# Designing a minibinder against a bacterial pyrophosphokinase

An arginine in a surface loop stands out at this site, offering both a positive charge to pair with and a long aliphatic stem to lean against. It belongs to the target, bacterial 2-amino-4-hydroxy-6-hydroxymethyldihydropteridine pyrophosphokinase, an enzyme of folate synthesis.

Target sequence: MNTHGGIFVSLGSNMGEAERHLEAARQALLSRGLEILAESSIYLTEPQGYRSQPWFCNQVLQLGAGPEWTPERLLDLLLEEEARLGRVRSQDPEYRFGPRVIDMDLLLFGASVVQTARLWLPHPRLAERAFVLVPLAEIAPDLVLPDGRSVQELLRCLAYRVEGRRIFQ

Starting binder, 68 residues: GMTLEELEEKLEEIVEKVLDEAEEEGMTEDEAAKKAMKEMKKLPTPIQLMKEYYYKVRDEWLERAANQ

Predicted complex (target, then binder):
């Protein structure tokens, strides 16, 4: 059975029971016919900008997908499930701008290099984010990007610190 | 071709303007986000960056309000 290799997505949540939201996202991917080939540990990361937010839970997944999947189709699926899982109807009037229920980001789709109006692959911020690179290196330590840089090389160039499952950047 | 840095600056300006309008007009976050996405699509912006810059600017905007 042919499957696409090298598909990686990032999951993030800082709302309520963040780990349960990550689990719901993983289950949504499975229900849509994708396979999960590897899961990183769940890491905690400090919010940037608005520091009153809860810490984020972040995880990277490696996905398996049949040959009918394309980068654009997977992007559409991620956006659909992100919206579905993130619908919050009852709002606390004290929180007009609240935490994020779930973020689902496409990082890599094999060796694809894409730069269209809707989609850039590899993800345009991949090389700058410890909360992506640390879990990515956990599950794919030998990964080399289409431009020839390895995940280990990218980490060496980044200022960050890890204490247990906490990532500081 | 616009550089990523030039695109970032324009996207941040767009989002900041939308958030100021949203506060002034009493928009919900859903309404503000939809308007920001519509405005950002006027530039050659991938969805991944639109999501990123909305939340980046929102968080900075909220931090400024909290420090007043």
């Amino acid at each position: 059975m042919n499957t696409h290799g090298g598909i990686f997505v990032s999951l993030g949540s800082n709302m309520g029971e963040a780990e349960r939201h990550l689990e719901a996202a993983r289950q949504a991917l499975l229900s849509r016919g994708l396979e999960i080939l590897a899961e990183s540990s769940i890491y905690l990361t400090e919010p940037q900008g608005y520091r009153s937010q809860p810490w984020f839970c972040n995880q990277v997944l490696q996905l398996g997908a049949g040959p009918e999947w394309t980068p654009e189709r997977l992007l559409d699926l991620l956006l659909e499930e992100e919206a579905r899982l993130g619908r919050v109807r009852s709002q606390d009037p004290e929180y007009r701008f609240g935490p994020r229920v779930i973020d689902m980001d496409l990082l890599l789709f094999g060796a694809s290099v894409v730069q269209t109006a809707r989609l850039w692959l590899p993800h345009p911020r991949l090389a700058e984010r410890a909360f992506v690179l640390v879990p990515l290196a956990e599950i794919a330590p030998d990964l080399v990007l289409p431009d020839g840089r390895s995940v280990q090389e990218l980490l060496r160039c980044l200022a960050y610190r890890v204490e247990g499952r906490r990532i500081f950047q | 071709g616009m550089t990523l840095e030039e695109l970032e600056e324009k996207l941040e300006e767009i989002v900041e303007k939308v958030l100021d309008e949203a506060e002034e007009e009493g928009m919900t976050e859903d309404e503000a986000a939809k308007k920001a996405m519509k405005e950002m699509k006027k530039l050659p912006t991938p969805i991944q960056l639109m999501k990123e810059y909305y939340y980046k600017v929102r968080d900075e905007w909220l931090e400024r309000a909290a420090n007043q």

Every structure here is a computed model, and every binding outcome is a prediction drawn from those models.

The arginine is the target's R125, initially paired with the binder's E8 and E52. The binder's third helix makes most of the contacts, running from the target's L79 and W120 past E82 and D105 toward F97 and Y50. Each candidate is compared with the parent sequence, the best design up to that point.

## Candidate 1

Replacing Y with F at position 55 and L with Y at position 62 makes binding less likely, by the model. In the parent, these third-helix residues lie against the target, Y55 on R100 and L62 on Y50 and F97. The candidate has no reliable placement, so we cannot tell whether the lost hydroxyl or the added bulk is responsible.

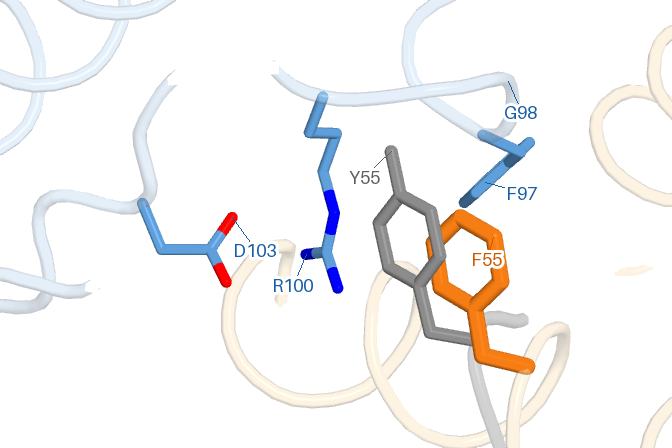
Y to F at position 55 near the target's F97, G98 and R100, with the old side chain gray, the new one orange and target residues blue. In every panel, a dashed line is a polar contact in that particular model; the text follows the consensus of the predictions, so the two can differ.

## Candidate 2

L to I at position 4 leaves the predicted chance of binding about the same. In the first helix, L4 has no consistent partner, and isoleucine only grazes the target's W120. The binder's A32 also meets the target's F97, without evident benefit. The parent stays.

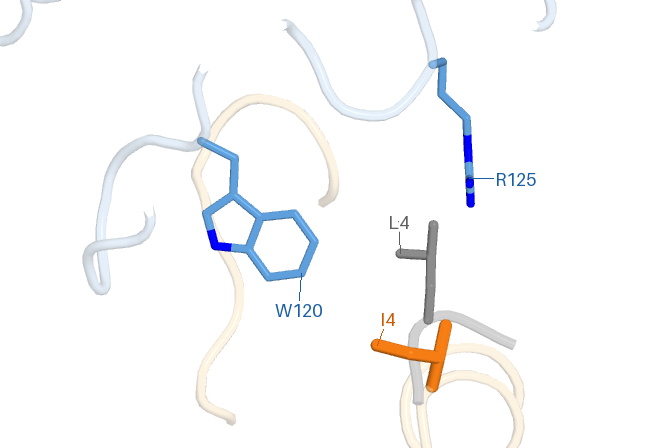
L to I at position 4, with the target's W120 and R125.

## Candidate 3

With D to N at position 59, the model finds the binder far more likely to bind. The third-helix aspartate sits against the target's G49 and Y50 and hydrogen-bonds to Q53, whereas asparagine just brushes Y50. The whole binder shifts: L4 reaches the target's P124, L19 and E29 leave its F97, and M27 loses a backbone hydrogen bond to its R96.

Since the new side chain touches so little, the gain plausibly comes from the altered pose. This becomes the parent sequence.

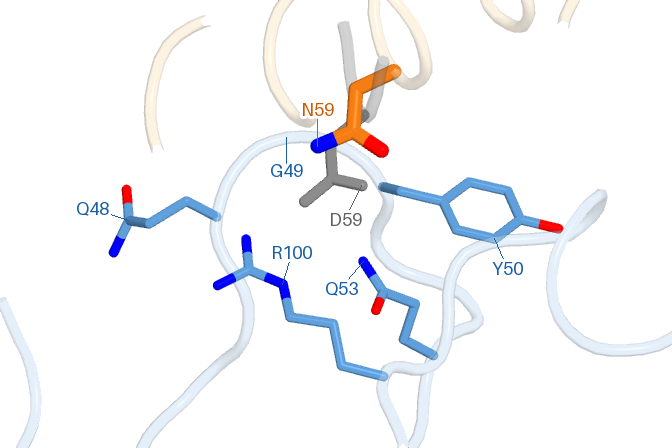
D to N at position 59, beside the target's G49, Y50 and Q53.

## Candidate 4

E to R at position 29 and P to Y at position 46 together lower the modelled likelihood of binding. Position 29, in the second helix, has no regular partner either way. The loop residue P46 rests on the target's L119 and W120; tyrosine keeps W120 and adds a backbone hydrogen bond to A117, but gives up L119. Proline's compact, rigid ring may suit this spot better, though the charge reversal could also contribute.

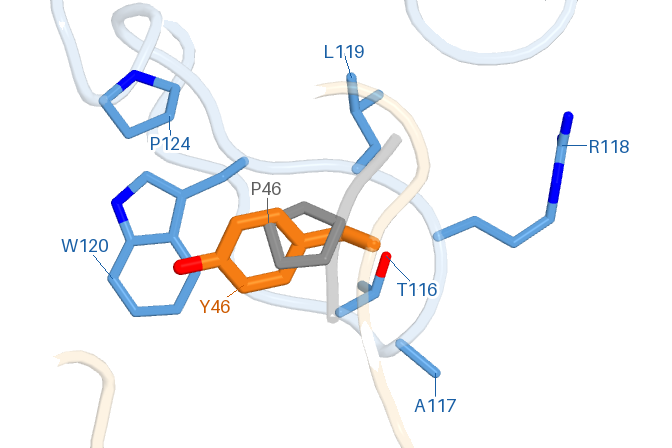
P to Y at position 46, with the target's A117, L119 and W120.

## Candidate 5

This candidate combines D to V at position 30, Q to M at position 48 and K to Y at position 51. It is far less likely to bind, by the model, and finds no dependable pose. In the parent, D30 hydrogen-bonds to the target's Y95, Q48 to its W120 backbone, and K51 forms salt bridges with its E82 and D105. Stripping away this polar chemistry is a plausible cause, but the replacements cannot be judged separately.

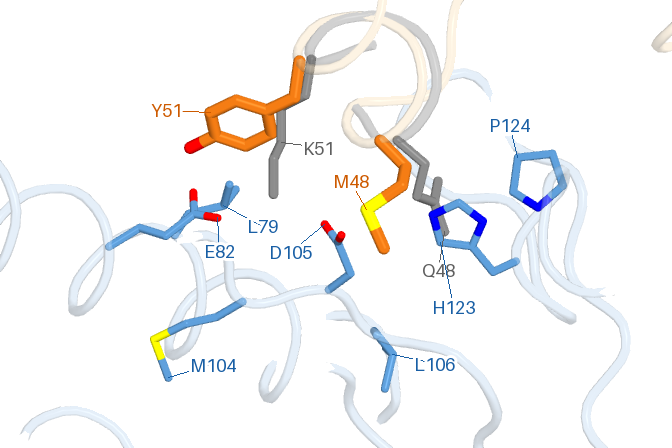
Q to M at position 48 and K to Y at position 51, overlaid on the parent's pose near the target's E82, D105 and H123.

## Candidate 6

Binding becomes less likely in the model with E to R at position 52. From the third helix, E52 forms salt bridges with the target's R125 and R129. Arginine still lies along R125, but brings positive charge up against both, and the binder's Y53 loses its hydrogen bond to R125. Attraction turning into repulsion is the natural reading.

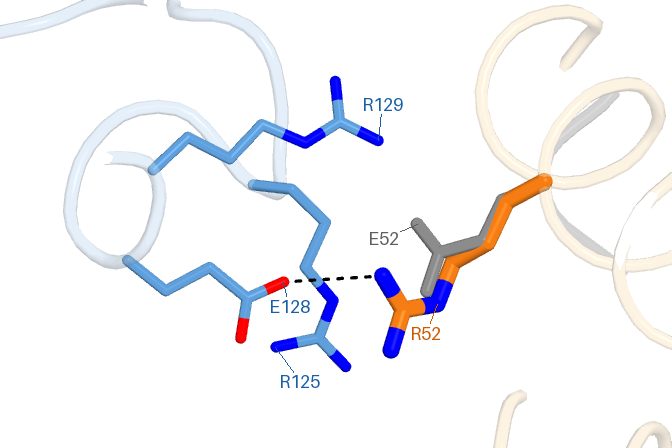
E to R at position 52, facing the target's R125 and R129.

## Candidate 7

E to D at position 63 makes no appreciable difference to the prediction. Late in the third helix, glutamate skims the target's G49, while the shorter aspartate settles against Y50. Either acid seems acceptable at this edge, and the parent is retained.

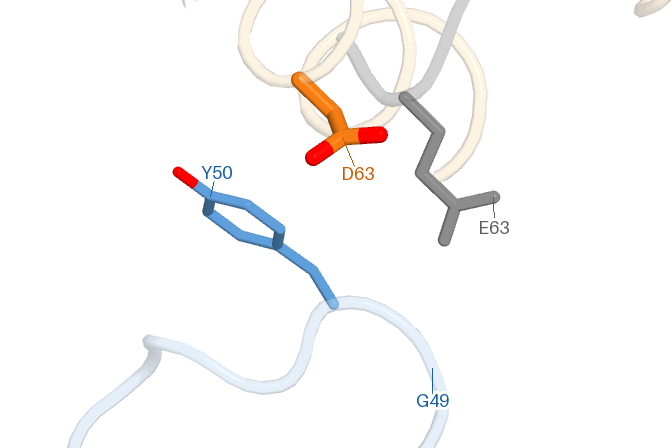
E to D at position 63, next to the target's G49 and Y50.

## Candidate 8

D to S at position 30, P to V at position 44 and Q to H at position 48 leave the binder about as likely to bind, by the model. Serine gives up the target's Y95 and glances off R96, while valine in the loop sits more firmly on A117. Histidine loses the hydrogen bond to the target's W120 backbone, but keeps H123 and P124 and adds L106 and L119. The binder's P46 meanwhile leaves L119.

Extra packing may offset the lost hydrogen bonds. None of these replacements is kept.

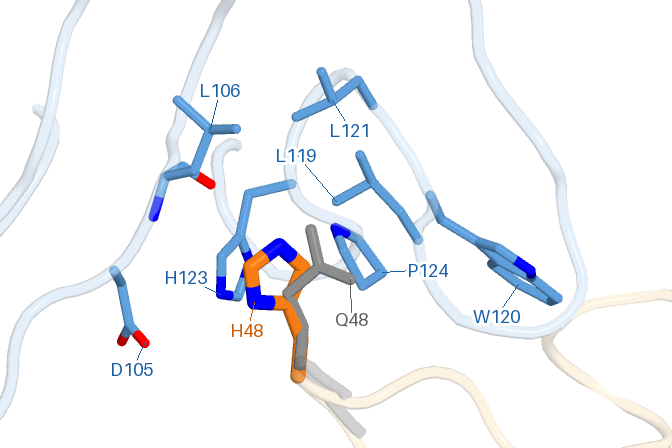
Q to H at position 48, among the target's L106, L119, H123 and P124.

## Candidate 9

After E to K at position 9, the binder is predicted to be far less likely to bind. The model cannot place it with confidence, yet the original first-helix glutamate has no stable contact with the target. The contacts do not explain this result.

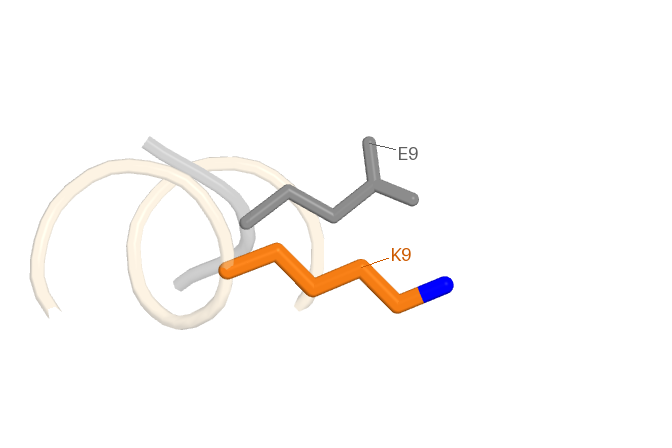
E to K at position 9, overlaid on the parent's pose, with no target residue near enough to draw.

## Candidate 10

E to L at position 8, together with T to V at position 45, raises the modelled likelihood of binding. The first-helix E8 trades its salt bridge with the target's R125 for leucine packing against the same residue. In the loop, threonine and valine both only brush the target's A117.

Leucine may do well by covering the arginine's stem while the binder's E52 answers its charge, although neither replacement is tested alone. Both enter the parent sequence.

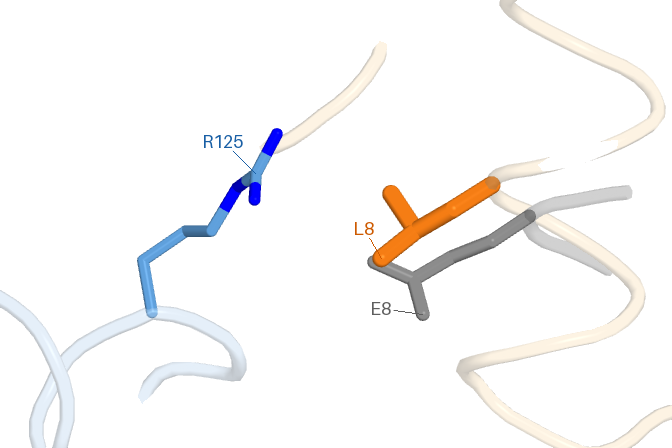
E to L at position 8, beside the target's R125.

## Candidate 11

The predicted chance of binding holds steady with Y to F at position 54. This third-helix tyrosine lies on the target's F97 and hydrogen-bonds to its backbone. Phenylalanine loses that bond but contacts both F97 and Y95, and the binder's D30 and R58 gain hydrogen bonds to Y95. The hydroxyl appears dispensable here, but the parent stays.

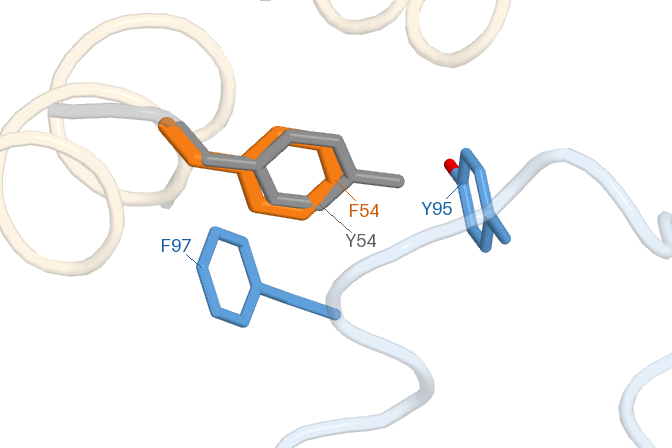
Y to F at position 54, with the target's Y95 and F97.

## Candidate 12

M to R at position 37, K to H at position 38 and K to H at position 51 make binding far less likely, by the model. In the second helix, M37 lies against the target's R96 and F97, and K38 pairs with its E94; neither replacement holds a contact.

K51 bridges to the target's E82, D103 and D105 and hydrogen-bonds to the M104 backbone. Histidine, shorter and mostly neutral, merely grazes L79 and E82. The binder's Q48 gains the target's L119, but its Y54 and Y55 come away from F97. The damage is too widespread to assign to one replacement.

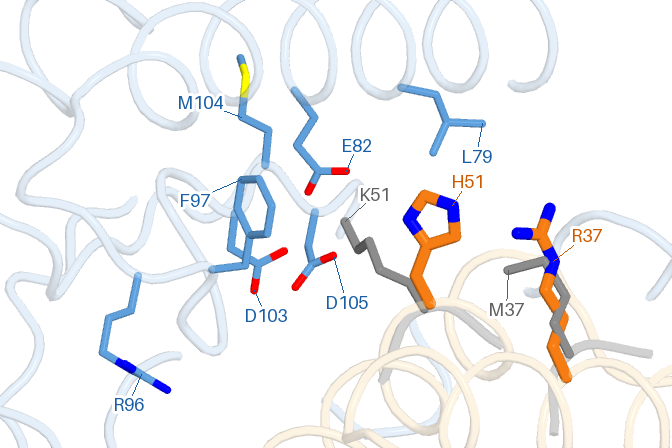
K to H at position 51 and M to R at position 37, with the target's E82, R96, F97 and D105.

## Candidate 13

Next come M to L at position 2, V to K at position 15 and N to D at position 59. By the model, this candidate is more likely to bind. Near the binder's N-terminus, position 2 loses faint contacts with the target's Q115 and W120, and position 15 in the first helix stays clear of the interface. The restored D59 keeps the target's Y50, hydrogen-bonds to Q53 and forms a salt bridge with R100. The binder's Y53 loses its hydrogen bond to R125.

Removing this same aspartate helps in candidate 3, but there it has no bridge to R100, so its value may depend on the pose. The other replacements could also account for the gain. All three are carried forward.

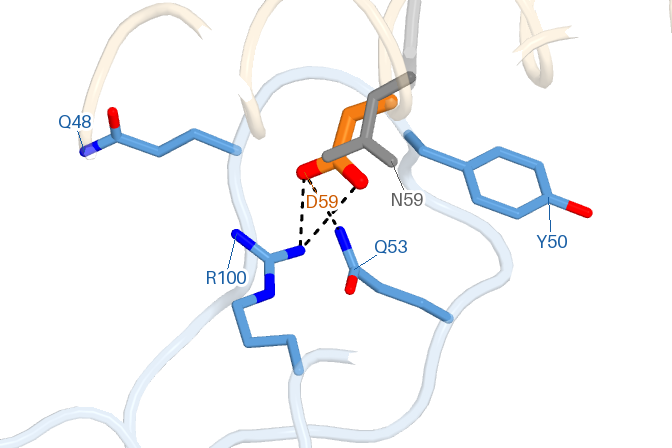
N to D at position 59, near the target's Y50, Q53 and R100.

## Candidate 14

K to D at position 51 reduces the predicted likelihood of binding. The lysine's salt bridges with the target's E82 and D105 vanish, as does its hydrogen bond to the M104 backbone. Aspartate keeps the target's F97 and finds R96, but puts negative charge beside E82. The binder's I47 also leaves L75 and F97, and its L49 leaves R125. This lone replacement gives the clearest evidence that the acidic patch prefers a positive partner.

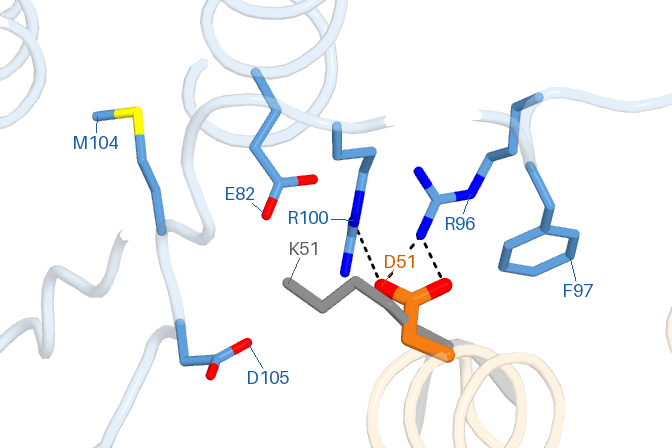
K to D at position 51, among the target's E82, R96, F97 and D105.

## Candidate 15

The model rates binding far less likely with P to W at position 46 and L to H at position 49, and yields no trustworthy pose. In the parent, P46 fits against the target's L119 and W120, and L49, early in the third helix, against its P124 and R125. A bulky ring at the first spot or a polar one at the second could spoil that fit.

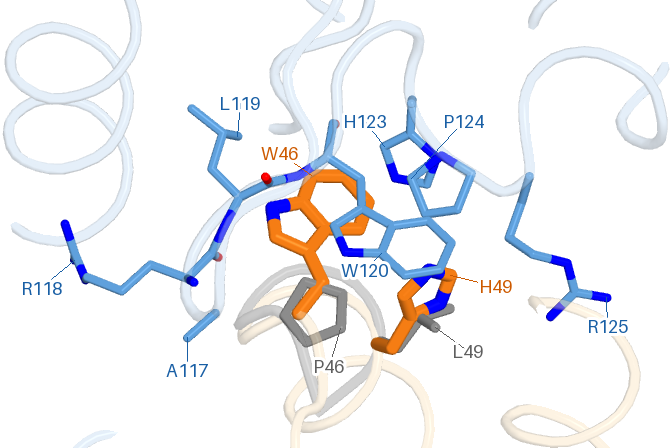
P to W at position 46 and L to H at position 49, overlaid on the parent's pose near the target's L119, W120, P124 and R125.

## Candidate 16

With L to A at position 49 and K to R at position 51, modelled binding is far less likely. Alanine no longer reaches the target's P124 and R125, and the binder's Q48 slips off H123 and P124. Arginine keeps the salt bridges to the target's E82 and D105, though not the hydrogen bond to M104. New contacts from the binder's P46 to R118 and its Y53 to R125 do not compensate.

With the charge pairing preserved, lost leucine packing is the likelier cause, but arginine may share the blame.

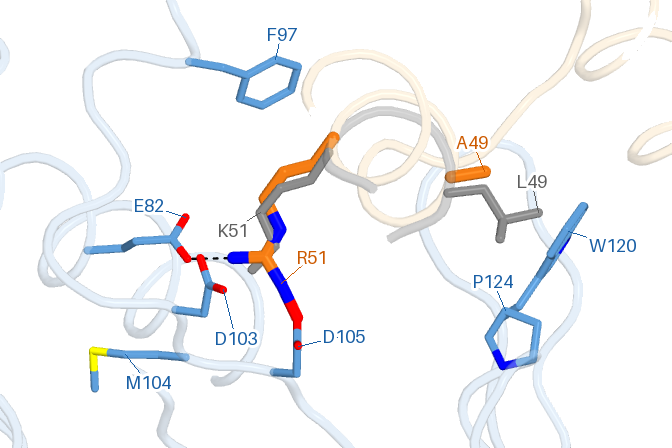
K to R at position 51 and L to A at position 49, with the target's E82, D105 and P124.

## Candidate 17

K to N at position 41 leaves the binder about as likely to bind in the model. This second-helix position trades a glancing contact with the target's E94 for one with R96, and the binder's M50 meets F97. The position seems peripheral, and lysine stays.

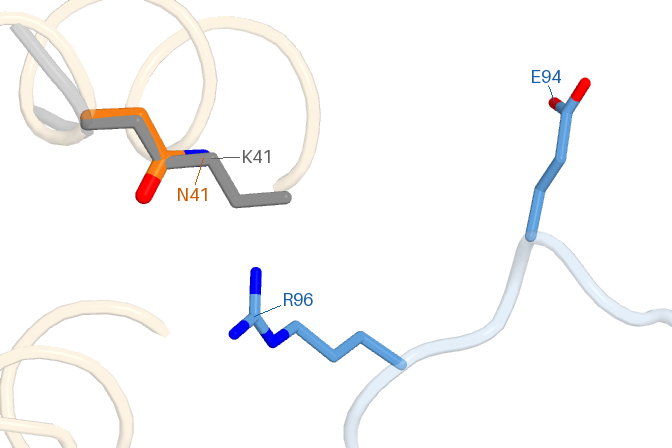
K to N at position 41, near the target's E94 and R96.

## Candidate 18

The prediction is essentially unchanged by V to F at position 45. Both side chains only skim the target's A117 from the loop, so the larger ring apparently finds nothing more to cover. Valine stays.

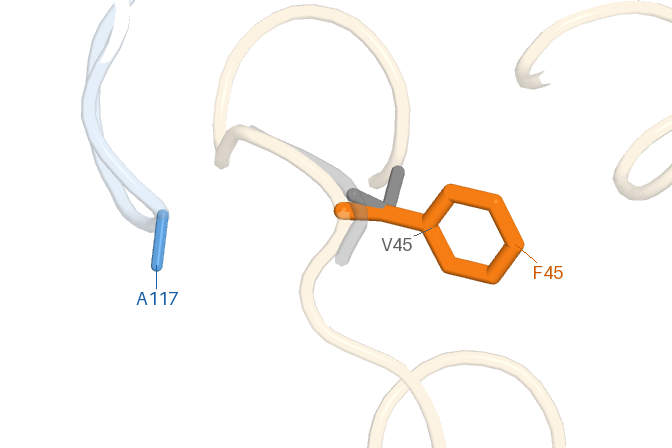
V to F at position 45, beside the target's A117.

## The final design

The best design is candidate 13: GLTLEELLEKLEEIKEKVLDEAEEEGMTEDEAAKKAMKEMKKLPVPIQLMKEYYYKVRDEWLERAANQ

It has a confidently modelled interface and is predicted to be far more likely to bind than the start. It differs by M to L at position 2, E to L at position 8, V to K at position 15 and T to V at position 45. Position 59 ends as the aspartate it began with.

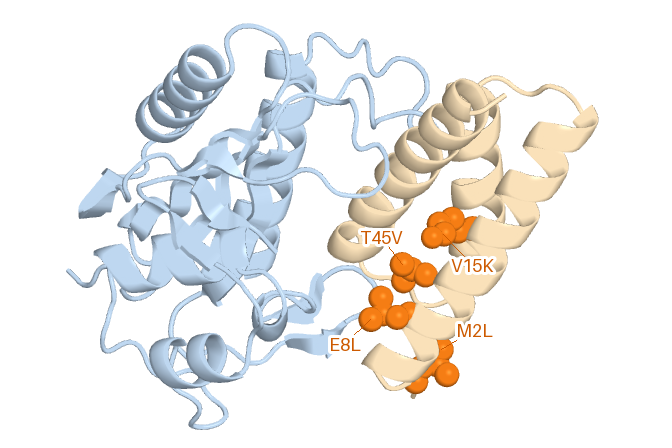
The final complex, with the target pale blue, the binder pale orange and side chains that differ from the start as orange spheres.

## What this target wants

The predictions favor opposite charges on neighbouring positions of the binder's third helix: lysine at 51 for the target's E82 and D105, and glutamate at 52 for its R125 and R129. Reversing either is unfavorable.

Around them, the favored design is largely nonpolar. Its P46 and I47 cover the target's L119, W120, L75 and L79, while L49 and L8 lie against R125, and L4 and L7 against W120. Its Q48 hydrogen-bonds to the W120 backbone, although histidine is tolerated there in combination. The target's F97 takes methionine at binder position 37 and either aromatic tested at 54. Aspartate at 59 appears suitable when it can reach the target's R100.

The predictions argue against large aromatics at binder position 46 and small or polar residues at 49, though that evidence comes from combined replacements. They also disfavor lysine at position 9, for reasons the contacts do not reveal.